Interviewer: What is the target?

Designer: An ASCH domain-containing protein from Nostocales, or possibly one domain of it. The binder is a 74-residue minibinder with two helices.

Interviewer: The target sequence is: METLLISLKRQHCNNIFNGKKTIELRKRCPRFYSTTMGKIFPQFTKIMIYETTIHKIIGTVEAGEIITRFKDEWSEDEISSLCIIKDEIASYQGDRKGVGIKISNPKKFNTPIPIRVMISNFGIRPPQQFKYLDNETTKRLISYGENGLQ

The starting binder is: VTAAELRDEAAEIAKEIRDRLRYFLTGKLPPGVEGSSSVPAALRMSPAERREFLANLRNYVRDYRETLAELRAQ

Backbone model:
């Protein structure tokens, strides 16, 4: 089972871990499956968060339903959950359908993982947008973040 | 943004493009990902689903080209 590693700035990270931000906006859709009801869900259950401001992996969230909207189609409740304003949505996604990944159950690591440890111990670099982590790497990262040394 | 970071991003996007094309044309997903089939995903999709899949694939190609252009400008 893969995990999605994403990069986020401090303000979005703060909003995730205080419960305000429950939808993450991207410009392209990660791997997904469809239900018979036409709903879209990611082919992963966990998103690992790299905070660009401090250069550390800080924790995880659970990934839920994926929704797609043109810039004018986001509801007020959805905009509130994105924790960005309409002008920023339009600037980010332009003429594409934006991809909203619903997120829940934020969990901060006891020991955030610095970029030097990511590279030296795990052989990974933070993505510009997102990338996938294999199951073994994910387990090792979570163990380090919860307990420190491997 | 460094050249090493741009090369890593380009490689990641390229891998995603290849994996998605393989899925669309053959039904196969990367090892360890559930849902592989012997039936091309294109044949299991409605016309609307194919359009959305291809639109998303074009977004990956657009991002790949932009990443390469930024790398070349370094």
């Amino acid at each position: 089972m893969e995990t999605l590693l994403i990069s986020l700035k401090r303000q979005h990270c703060n909003n995730i871990f205080n419960g305000k931000k429950t939808i993450e906006l991207r410009k392209r859709c990660p791997r997904f499956y469809s239900t018979t009801m036409g709903k879209i869900f990611p082919q992963f259950t966990k998103i690992m968060i790299y905070e660009t401001t401090i250069h550390k992996i800080i924790g995880t969230v659970e990934a839920g339903e994926i929704i797609t909207r043109f810039k004018d189609e986001w509801s007020e409740d959805e905009i509130s959950s994105l924790c960005i304003i309409k002008d920023e949505i339009a600037s980010y996604q332009g003429d594409r359908k934006g991809v909203g990944i619903k997120i829940s159950n934020p969990k901060k690591f006891n020991t955030p993982i610095p970029i030097r440890v990511m590279i030296s111990n795990f052989g990974i670099r933070p993505p510009q947008q997102f990338k996938y982590l294999d199951n073994e790497t994910t387990k090792r990262l979570i163990s380090y973040g919860e307990n420190g040394l491997q | 943004v460094t050249a090493a970071e741009l090369r890593d991003e380009a490689a990641e996007i390229a891998k995603e493009i290849r994996d998605r094309l393989r899925y669309f044309l053959t039904g196969k997903l990367p090892p360890g990902v559930e849902g592989s089939s012997s039936v091309p995903a294109a044949l299991r999709m409605s016309p609307a689903e194919r359009r959305e899949f291809l639109a998303n694939l074009r977004n990956y190609v657009r991002d790949y080209r932009e990443t390469l252009a930024e790398l070349r400008a370094q």

Where do they meet?

Designer: On target loops and strands rich in positive charge, including Arg28, Arg31, Arg96, Lys97, Arg125 and Lys131, with aromatic residues such as Phe32 and Tyr132 alongside. All structures and changes in binding here are predictions, not measurements. Substitutions are always in the binder, and each variant is compared with the parent, the best design so far.

Interviewer: What does Glu9Ile do? In the binder's first helix, Glu9 forms a salt bridge with the target's Arg28.

Designer: It brings a large predicted loss, with no reliable placement on the target. Isoleucine cannot pair with arginine, so the missing charge is a likely cause.

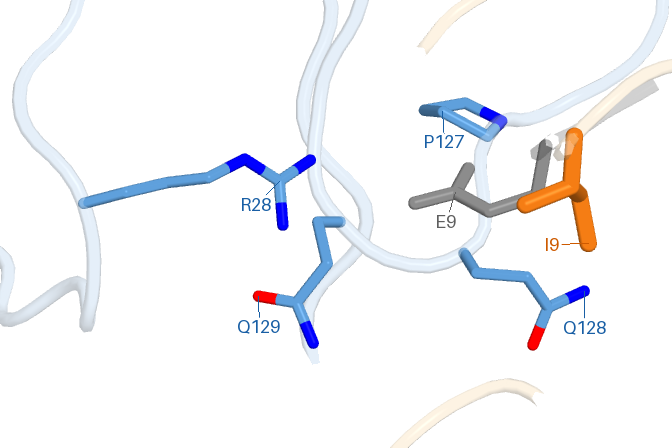
Glu9Ile overlaid on the parent's pose near the target's Arg28 and Gln128, with the old side chain gray, the new one orange and target residues blue. In every panel, a dashed line is a polar contact in that particular model; the description keeps to bonds found in a majority of the models.

Interviewer: One turn along, Ile13 rests against the same arginine. What about Ile13Leu?

Designer: By the model, it is more likely to bind, and it becomes the parent. Leu13 also rests on the target's Arg28. Leucine generally favors a helix more than isoleucine does, which may help, although the contacts show no difference.

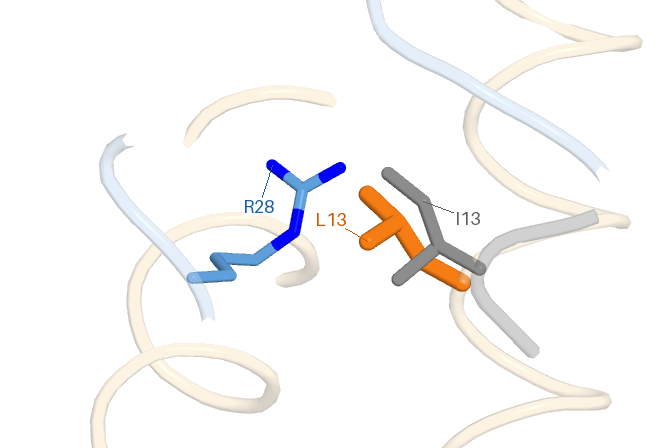
Ile13Leu beside the target's Arg28.

Interviewer: And Glu16Phe with Ala69Arg? Glu16 pairs with the target's Arg31, while Ala69, in the second helix, has no lasting contact.

Designer: That variant is much less likely to bind, by the model, and its position is uncertain. Trading a charged partner for a bulky ring could be responsible, but the pair cannot be separated here.

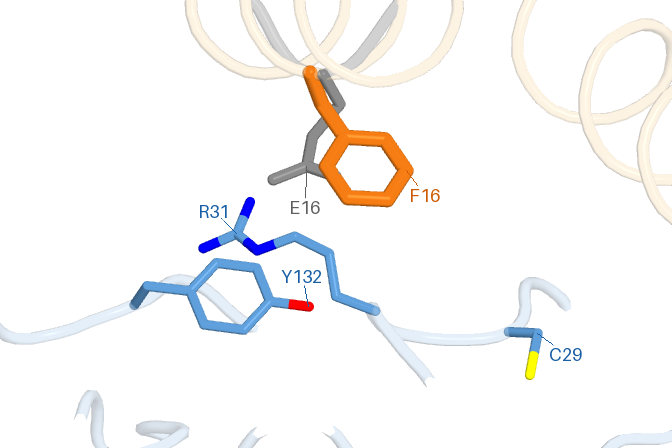
Glu16Phe overlaid on the parent's pose, with the target's Cys29, Arg31 and Tyr132.

Interviewer: Take Tyr23Trp, Glu52Gln and Tyr60Trp together. Tyr23 has no regular partner. In the second helix, Glu52 pairs with the target's Lys97, and Tyr60 lies against Arg28 and hydrogen-bonds to the Cys29 backbone.

Designer: The predicted loss is large, and no convincing complex emerges. The variant removes a charge and enlarges two rings, and any of those changes could matter.

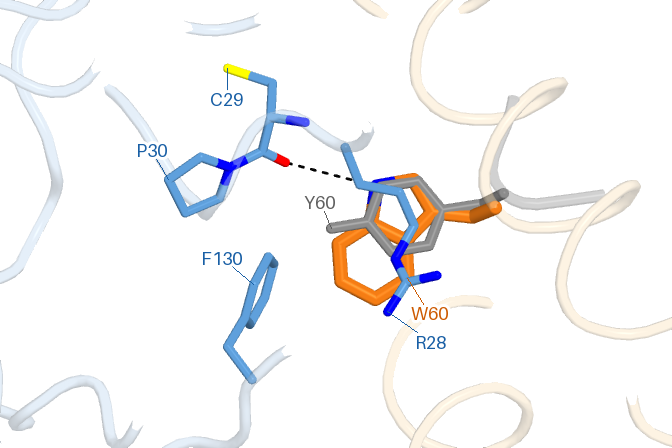
Tyr60Trp with the target's Arg28, Cys29, Pro30 and Phe130.

Interviewer: How about Glu16Gln with Glu49Gln? Glu16 has its salt bridge to the target's Arg31, and Glu49, in the second helix, has no steady contact.

Designer: This is a predicted gain, and both substitutions carry forward. Gln16 sits against the target's Tyr132 without the salt bridge, and Gln49 stays out of contact. That bridge seems dispensable, with a neutral polar group of similar size acceptable instead. Which substitution helps is unresolved.

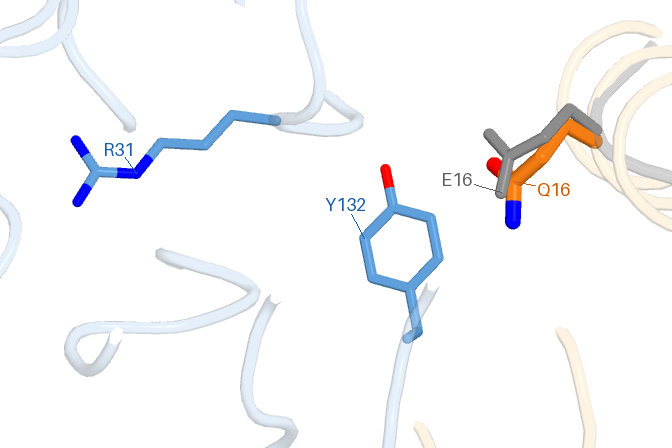
Glu16Gln with the target's Arg31 and Tyr132.

Interviewer: What comes of Glu5Asp with Gln16Phe? Glu5, early in the first helix, grazes the target's Gln128, and Gln16 leans on Tyr132.

Designer: A large predicted loss, without a dependable binding position. Phenylalanine at 16 has now appeared in two such variants, which makes it a suspect, though both carry another change.

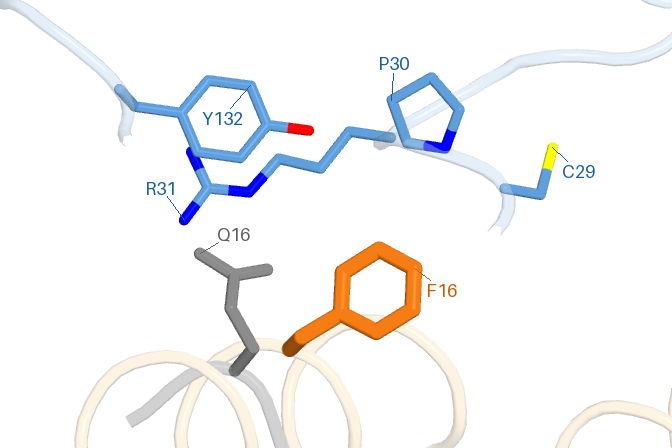
Gln16Phe with the target's Cys29, Pro30, Arg31 and Tyr132.

Interviewer: And Tyr23Ile with Tyr60Leu? Tyr23 lacks a steady partner, while Tyr60 contacts the target's Arg28 and the Cys29 backbone.

Designer: The model finds it far less likely to bind and cannot place it with confidence. Leucine offers nothing polar to the arginine or the backbone, which may be the trouble, but Ile23 could contribute too.

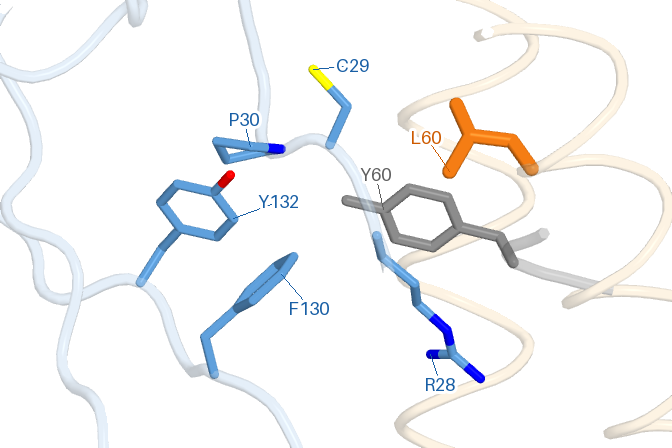
Tyr60Leu with the target's Arg28, Cys29, Pro30 and Phe130.

Interviewer: Consider Glu12Met with Gln16Val. On successive turns of the first helix, Glu12 touches the target's Lys131 and Gln16 touches Tyr132.

Designer: Predicted binding falls sharply, and no clear arrangement remains. Both polar side chains become hydrophobic, and valine is also a poor helix former. Either effect might unsettle this stretch.

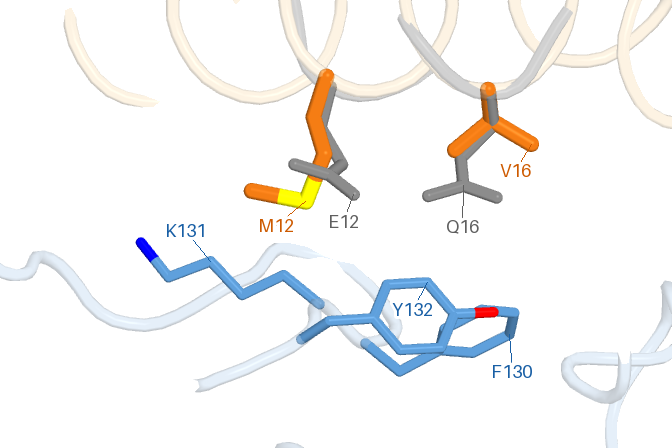
Glu12Met and Gln16Val overlaid on the parent's pose, with the target's Phe130, Lys131 and Tyr132.

Interviewer: Asn59, in the second helix, lies against the target's Arg96. What happens with Asn59Asp?

Designer: It is less likely to bind, by the model. Asp59 still touches Arg96 but forms no salt bridge. The binder shifts, and its Arg62 loses a salt bridge with the target's Asp95. A nearby opposite charge apparently isn't enough without the geometry to pair.

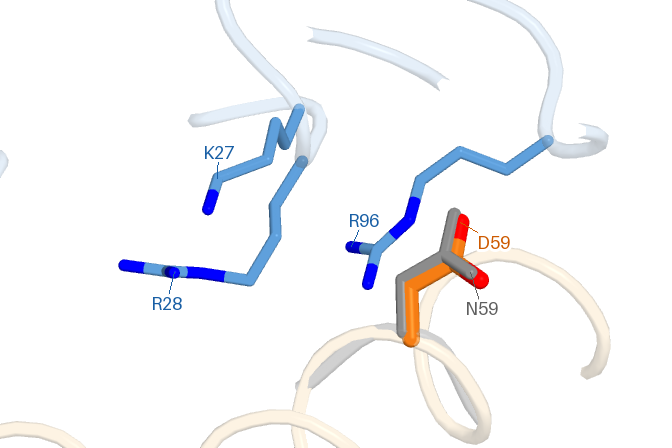
Asn59Asp with the target's Lys27, Arg28 and Arg96.

Interviewer: What about Gln16Phe alone, replacing the glutamine that rests on the target's Tyr132?

Designer: The predicted loss is large, again with no trustworthy placement. So phenylalanine here is sufficient to cause the drop. Despite its aromatic neighbor, the position seems to suit a flexible side chain with a polar tip.

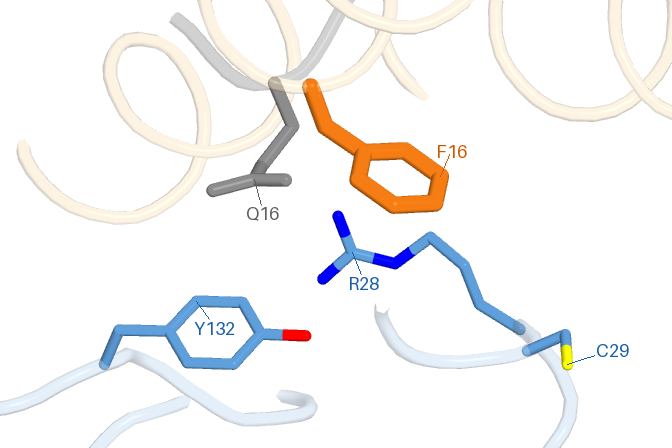
Gln16Phe with the target's Arg28, Cys29 and Tyr132.

Interviewer: And Tyr60Trp alone? The tyrosine lies on the target's Arg28 and bonds to the Cys29 backbone.

Designer: By the model, binding becomes much less likely. Yet Trp60 keeps those contacts and also reaches the target's Phe130. Elsewhere, binder Leu29 meets target Gln43 and binder Glu52 hydrogen-bonds to target Thr68, while binder Lys15 comes near the like-charged Arg31. The larger ring may fit awkwardly, but the contacts don't explain so large a loss.

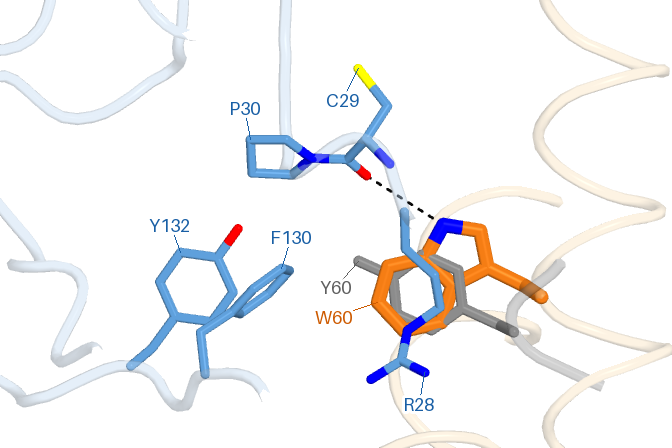
Tyr60Trp with the target's Arg28, Cys29, Phe130 and Tyr132.

Interviewer: How does Glu12His with Arg62Met fare? Glu12 touches the target's Lys131. Arg62, in the second helix, pairs with the target's Asp95 and lies against Arg96, a like charge.

Designer: It gives a large predicted loss. His12 has no consistent contact, Met62 only brushes Arg96, and the binder shifts, with its Leu13 leaving the target's Arg28. Any relief from repulsion is probably outweighed by the lost contacts, though neither substitution is isolated.

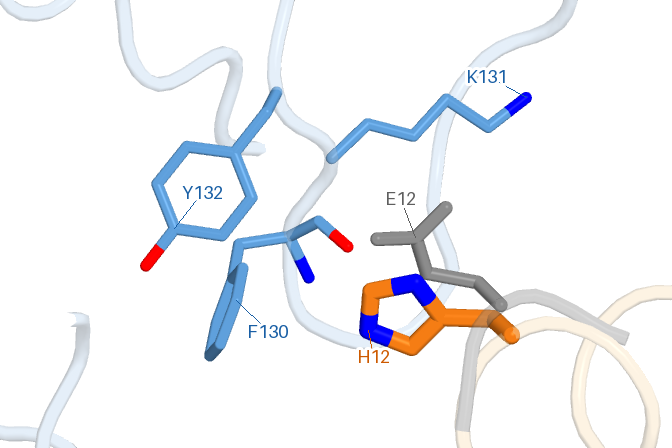
Glu12His with the target's Phe130, Lys131 and Tyr132.

Interviewer: Its neighbor Asp63 forms salt bridges with the target's Arg28 and Arg96. What does Asp63Ile do?

Designer: It leaves the binder far less likely to bind in the model, and without a settled position. The aspartate probably anchors the second helix between those arginines, where a hydrocarbon cannot balance their charge.

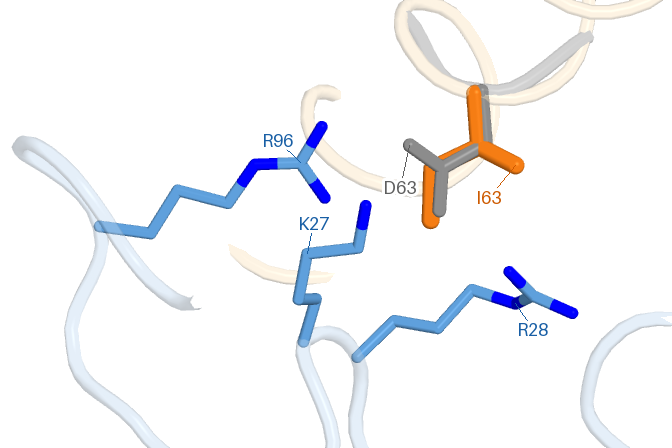
Asp63Ile overlaid on the parent's pose, with the target's Lys27, Arg28 and Arg96.

Interviewer: Suppose Val33Ala, Glu52Gln and Asn59Asp come together. Val33, in the loop between the helices, has no stable contact. Glu52 pairs with the target's Lys97, and Asn59 touches Arg96.

Designer: The result is a large predicted loss. Ala33 skims the target's Glu2, and Asp59 skims Arg28 and Arg96. Gln52 trades its salt bridge for contacts with the target's Phe32, Ser34 and Ile40. Binder Asn56 moves from target Cys29 to Phe32, and binder Arg62 loses target Asp95. The second helix seems to lose its charged attachments. Asp59 is unfavorable alone, but the others' share is unknown.

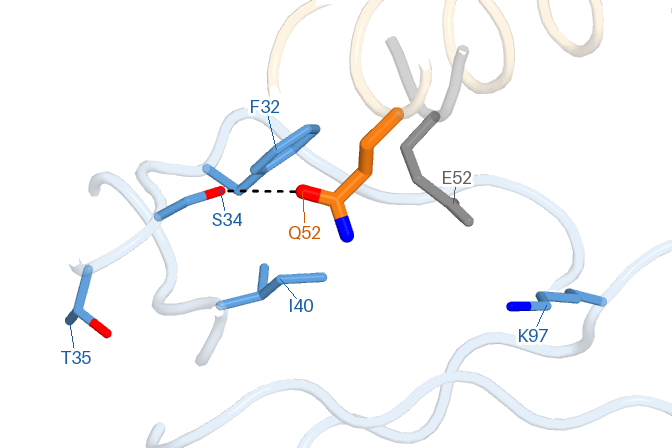
Glu52Gln with the target's Phe32, Ser34, Ile40 and Lys97.

Interviewer: What about Glu52Asp, at that same salt bridge with the target's Lys97?

Designer: The model makes it less likely to bind. Asp52 hardly reaches the lysine. The charge is unchanged but the side chain is one carbon shorter, so length probably matters.

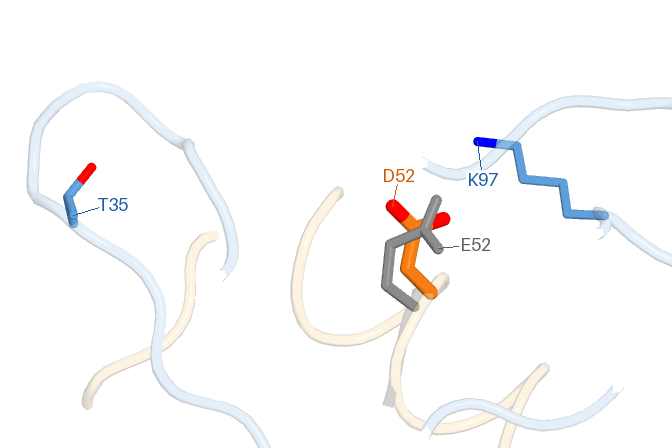
Glu52Asp with the target's Thr35 and Lys97.

Interviewer: And Glu12Asp with Leu13Gln? These neighbors rest on the target's Lys131 and Arg28, respectively.

Designer: There is a large predicted loss, and the docking becomes unreliable. Shortening the acid, making the leucine polar, or both could weaken the first helix's fit.

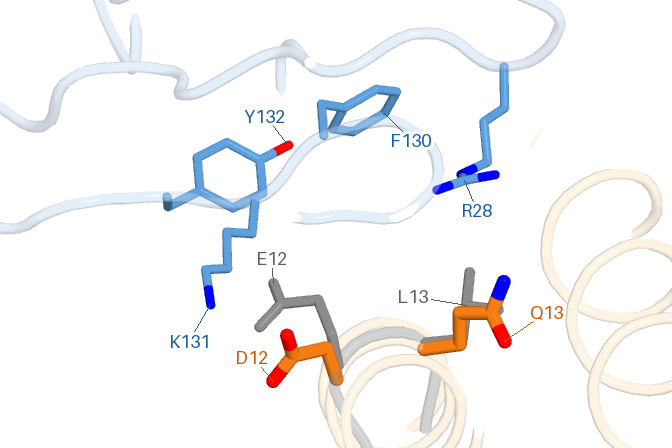
Glu12Asp and Leu13Gln overlaid on the parent's pose, with the target's Arg28 and Lys131.

Interviewer: How about Glu12Lys with Val33Ile? Glu12 touches the target's Lys131, and Val33 has no persistent partner.

Designer: That variant is much less likely to bind, by the model, which finds no firm placement. Repulsion between the new lysine and Lys131 is plausible, although the loop substitution can't be excluded.

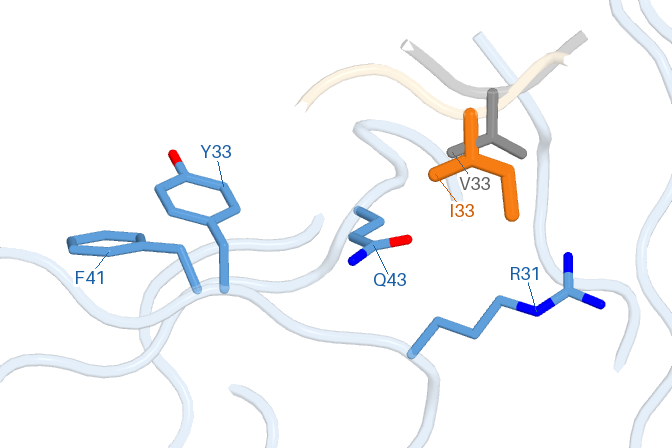
Val33Ile with the target's Arg31, Tyr33, Phe41 and Gln43.

Interviewer: What happens with Glu5Asp, Tyr23Trp and Val33Ala? Glu5 just reaches the target's Gln128, and the other two have no steady contacts.

Designer: They give a predicted gain, and all three enter the parent. Asp5 forms a salt bridge with the target's Arg125, Trp23 brushes Phe32 and Gln43, and Ala33 brushes Glu2. Binder Asp8 now rests on Arg125 and pairs with Lys131, and binder Glu12 bonds to the Tyr132 backbone, while binder Glu9 and Leu13 lose their contacts with Arg28.

A better grip near the start of the first helix may explain it, but no single substitution can take the credit. Each also appears earlier in a losing combination, so such losses don't rule out every member.

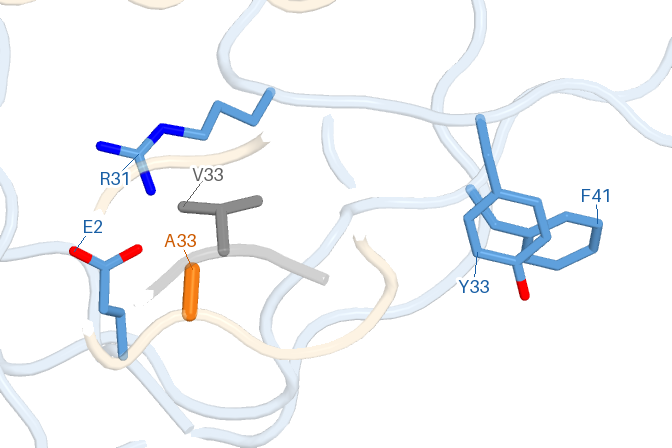
Val33Ala with the target's Glu2, Arg31, Tyr33 and Phe41.

Interviewer: And Asn59Phe with Tyr60Glu? Asn59 touches the target's Arg96. Tyr60 lies against Arg28 and Cys29 and bonds to the latter's backbone.

Designer: By the model, this variant is more likely to bind, and both substitutions are kept. Phe59 lies on Arg96, and Glu60 on Arg28, without the backbone bond. The binder shifts, bringing its Val1 to the target's Gln128 and its Thr2 and Ala4 to Arg125. Binder Asp8 leaves Arg125, and binder Glu9 and Glu12 lose their bonds to the target backbone.

An aromatic ring can sit favorably against arginine, and glutamate suits a positive neighborhood, although Glu60 shows no salt bridge. Either could contribute.

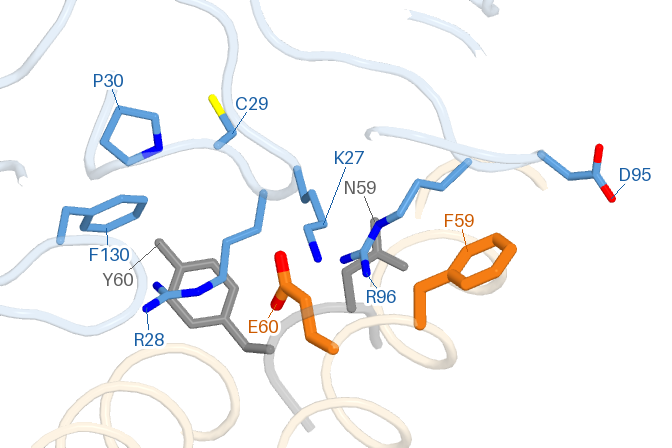
Asn59Phe and Tyr60Glu with the target's Arg28, Cys29, Asp95 and Arg96.

Interviewer: Which design is best overall?

Designer: That last variant, a large predicted gain over the start, with a confidently modelled interface. It carries Glu5Asp, Ile13Leu, Glu16Gln, Tyr23Trp, Val33Ala, Glu49Gln, Asn59Phe and Tyr60Glu.

Its sequence is: VTAADLRDEAAELAKQIRDRLRWFLTGKLPPGAEGSSSVPAALRMSPAQRREFLANLRFEVRDYRETLAELRAQ

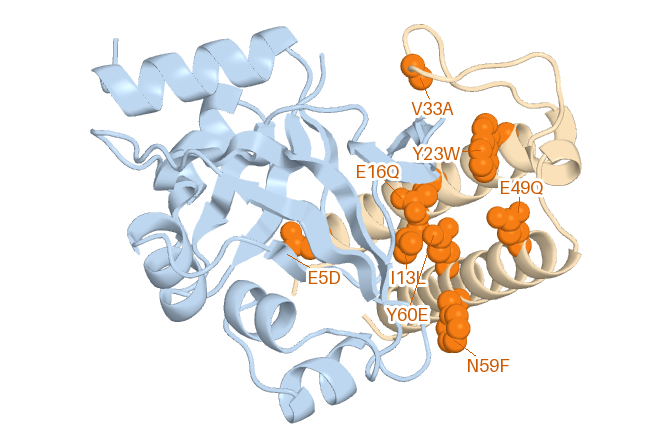
The final complex, with the target pale blue, the binder pale orange and side chains that differ from the start as orange spheres.

Interviewer: So what does this target want from a binder?

Designer: The predictions favor acids placed to reach its positive side chains. In the final model, binder Asp5 pairs with target Arg125, Asp8 with Lys131, Glu9 with Arg28, Glu52 with Lys97 and Asp63 with Arg96. Single substitutions support keeping the acids at 9 and 63 and glutamate's length at 52. Glu12, against the target's Lys131, also looks worth keeping, though it never changes alone.

Around the target's Arg28, they favor leucine at binder position 13 and a flexible polar residue at 16, where glutamine ends up hydrogen-bonding to that arginine and the Cys29 backbone. Binder Arg20 bonds to the same target loop. Rings fit in particular places, with binder Trp23 on target Phe32 and binder Phe59 on target Arg96, next to Glu60, though the evidence for these comes from combinations.

The predictions argue against isoleucine at 9 or 63, phenylalanine at 16, tryptophan at 60, and aspartate at 52 or 59. Even on this positive surface, an acid seems to need the right position and reach.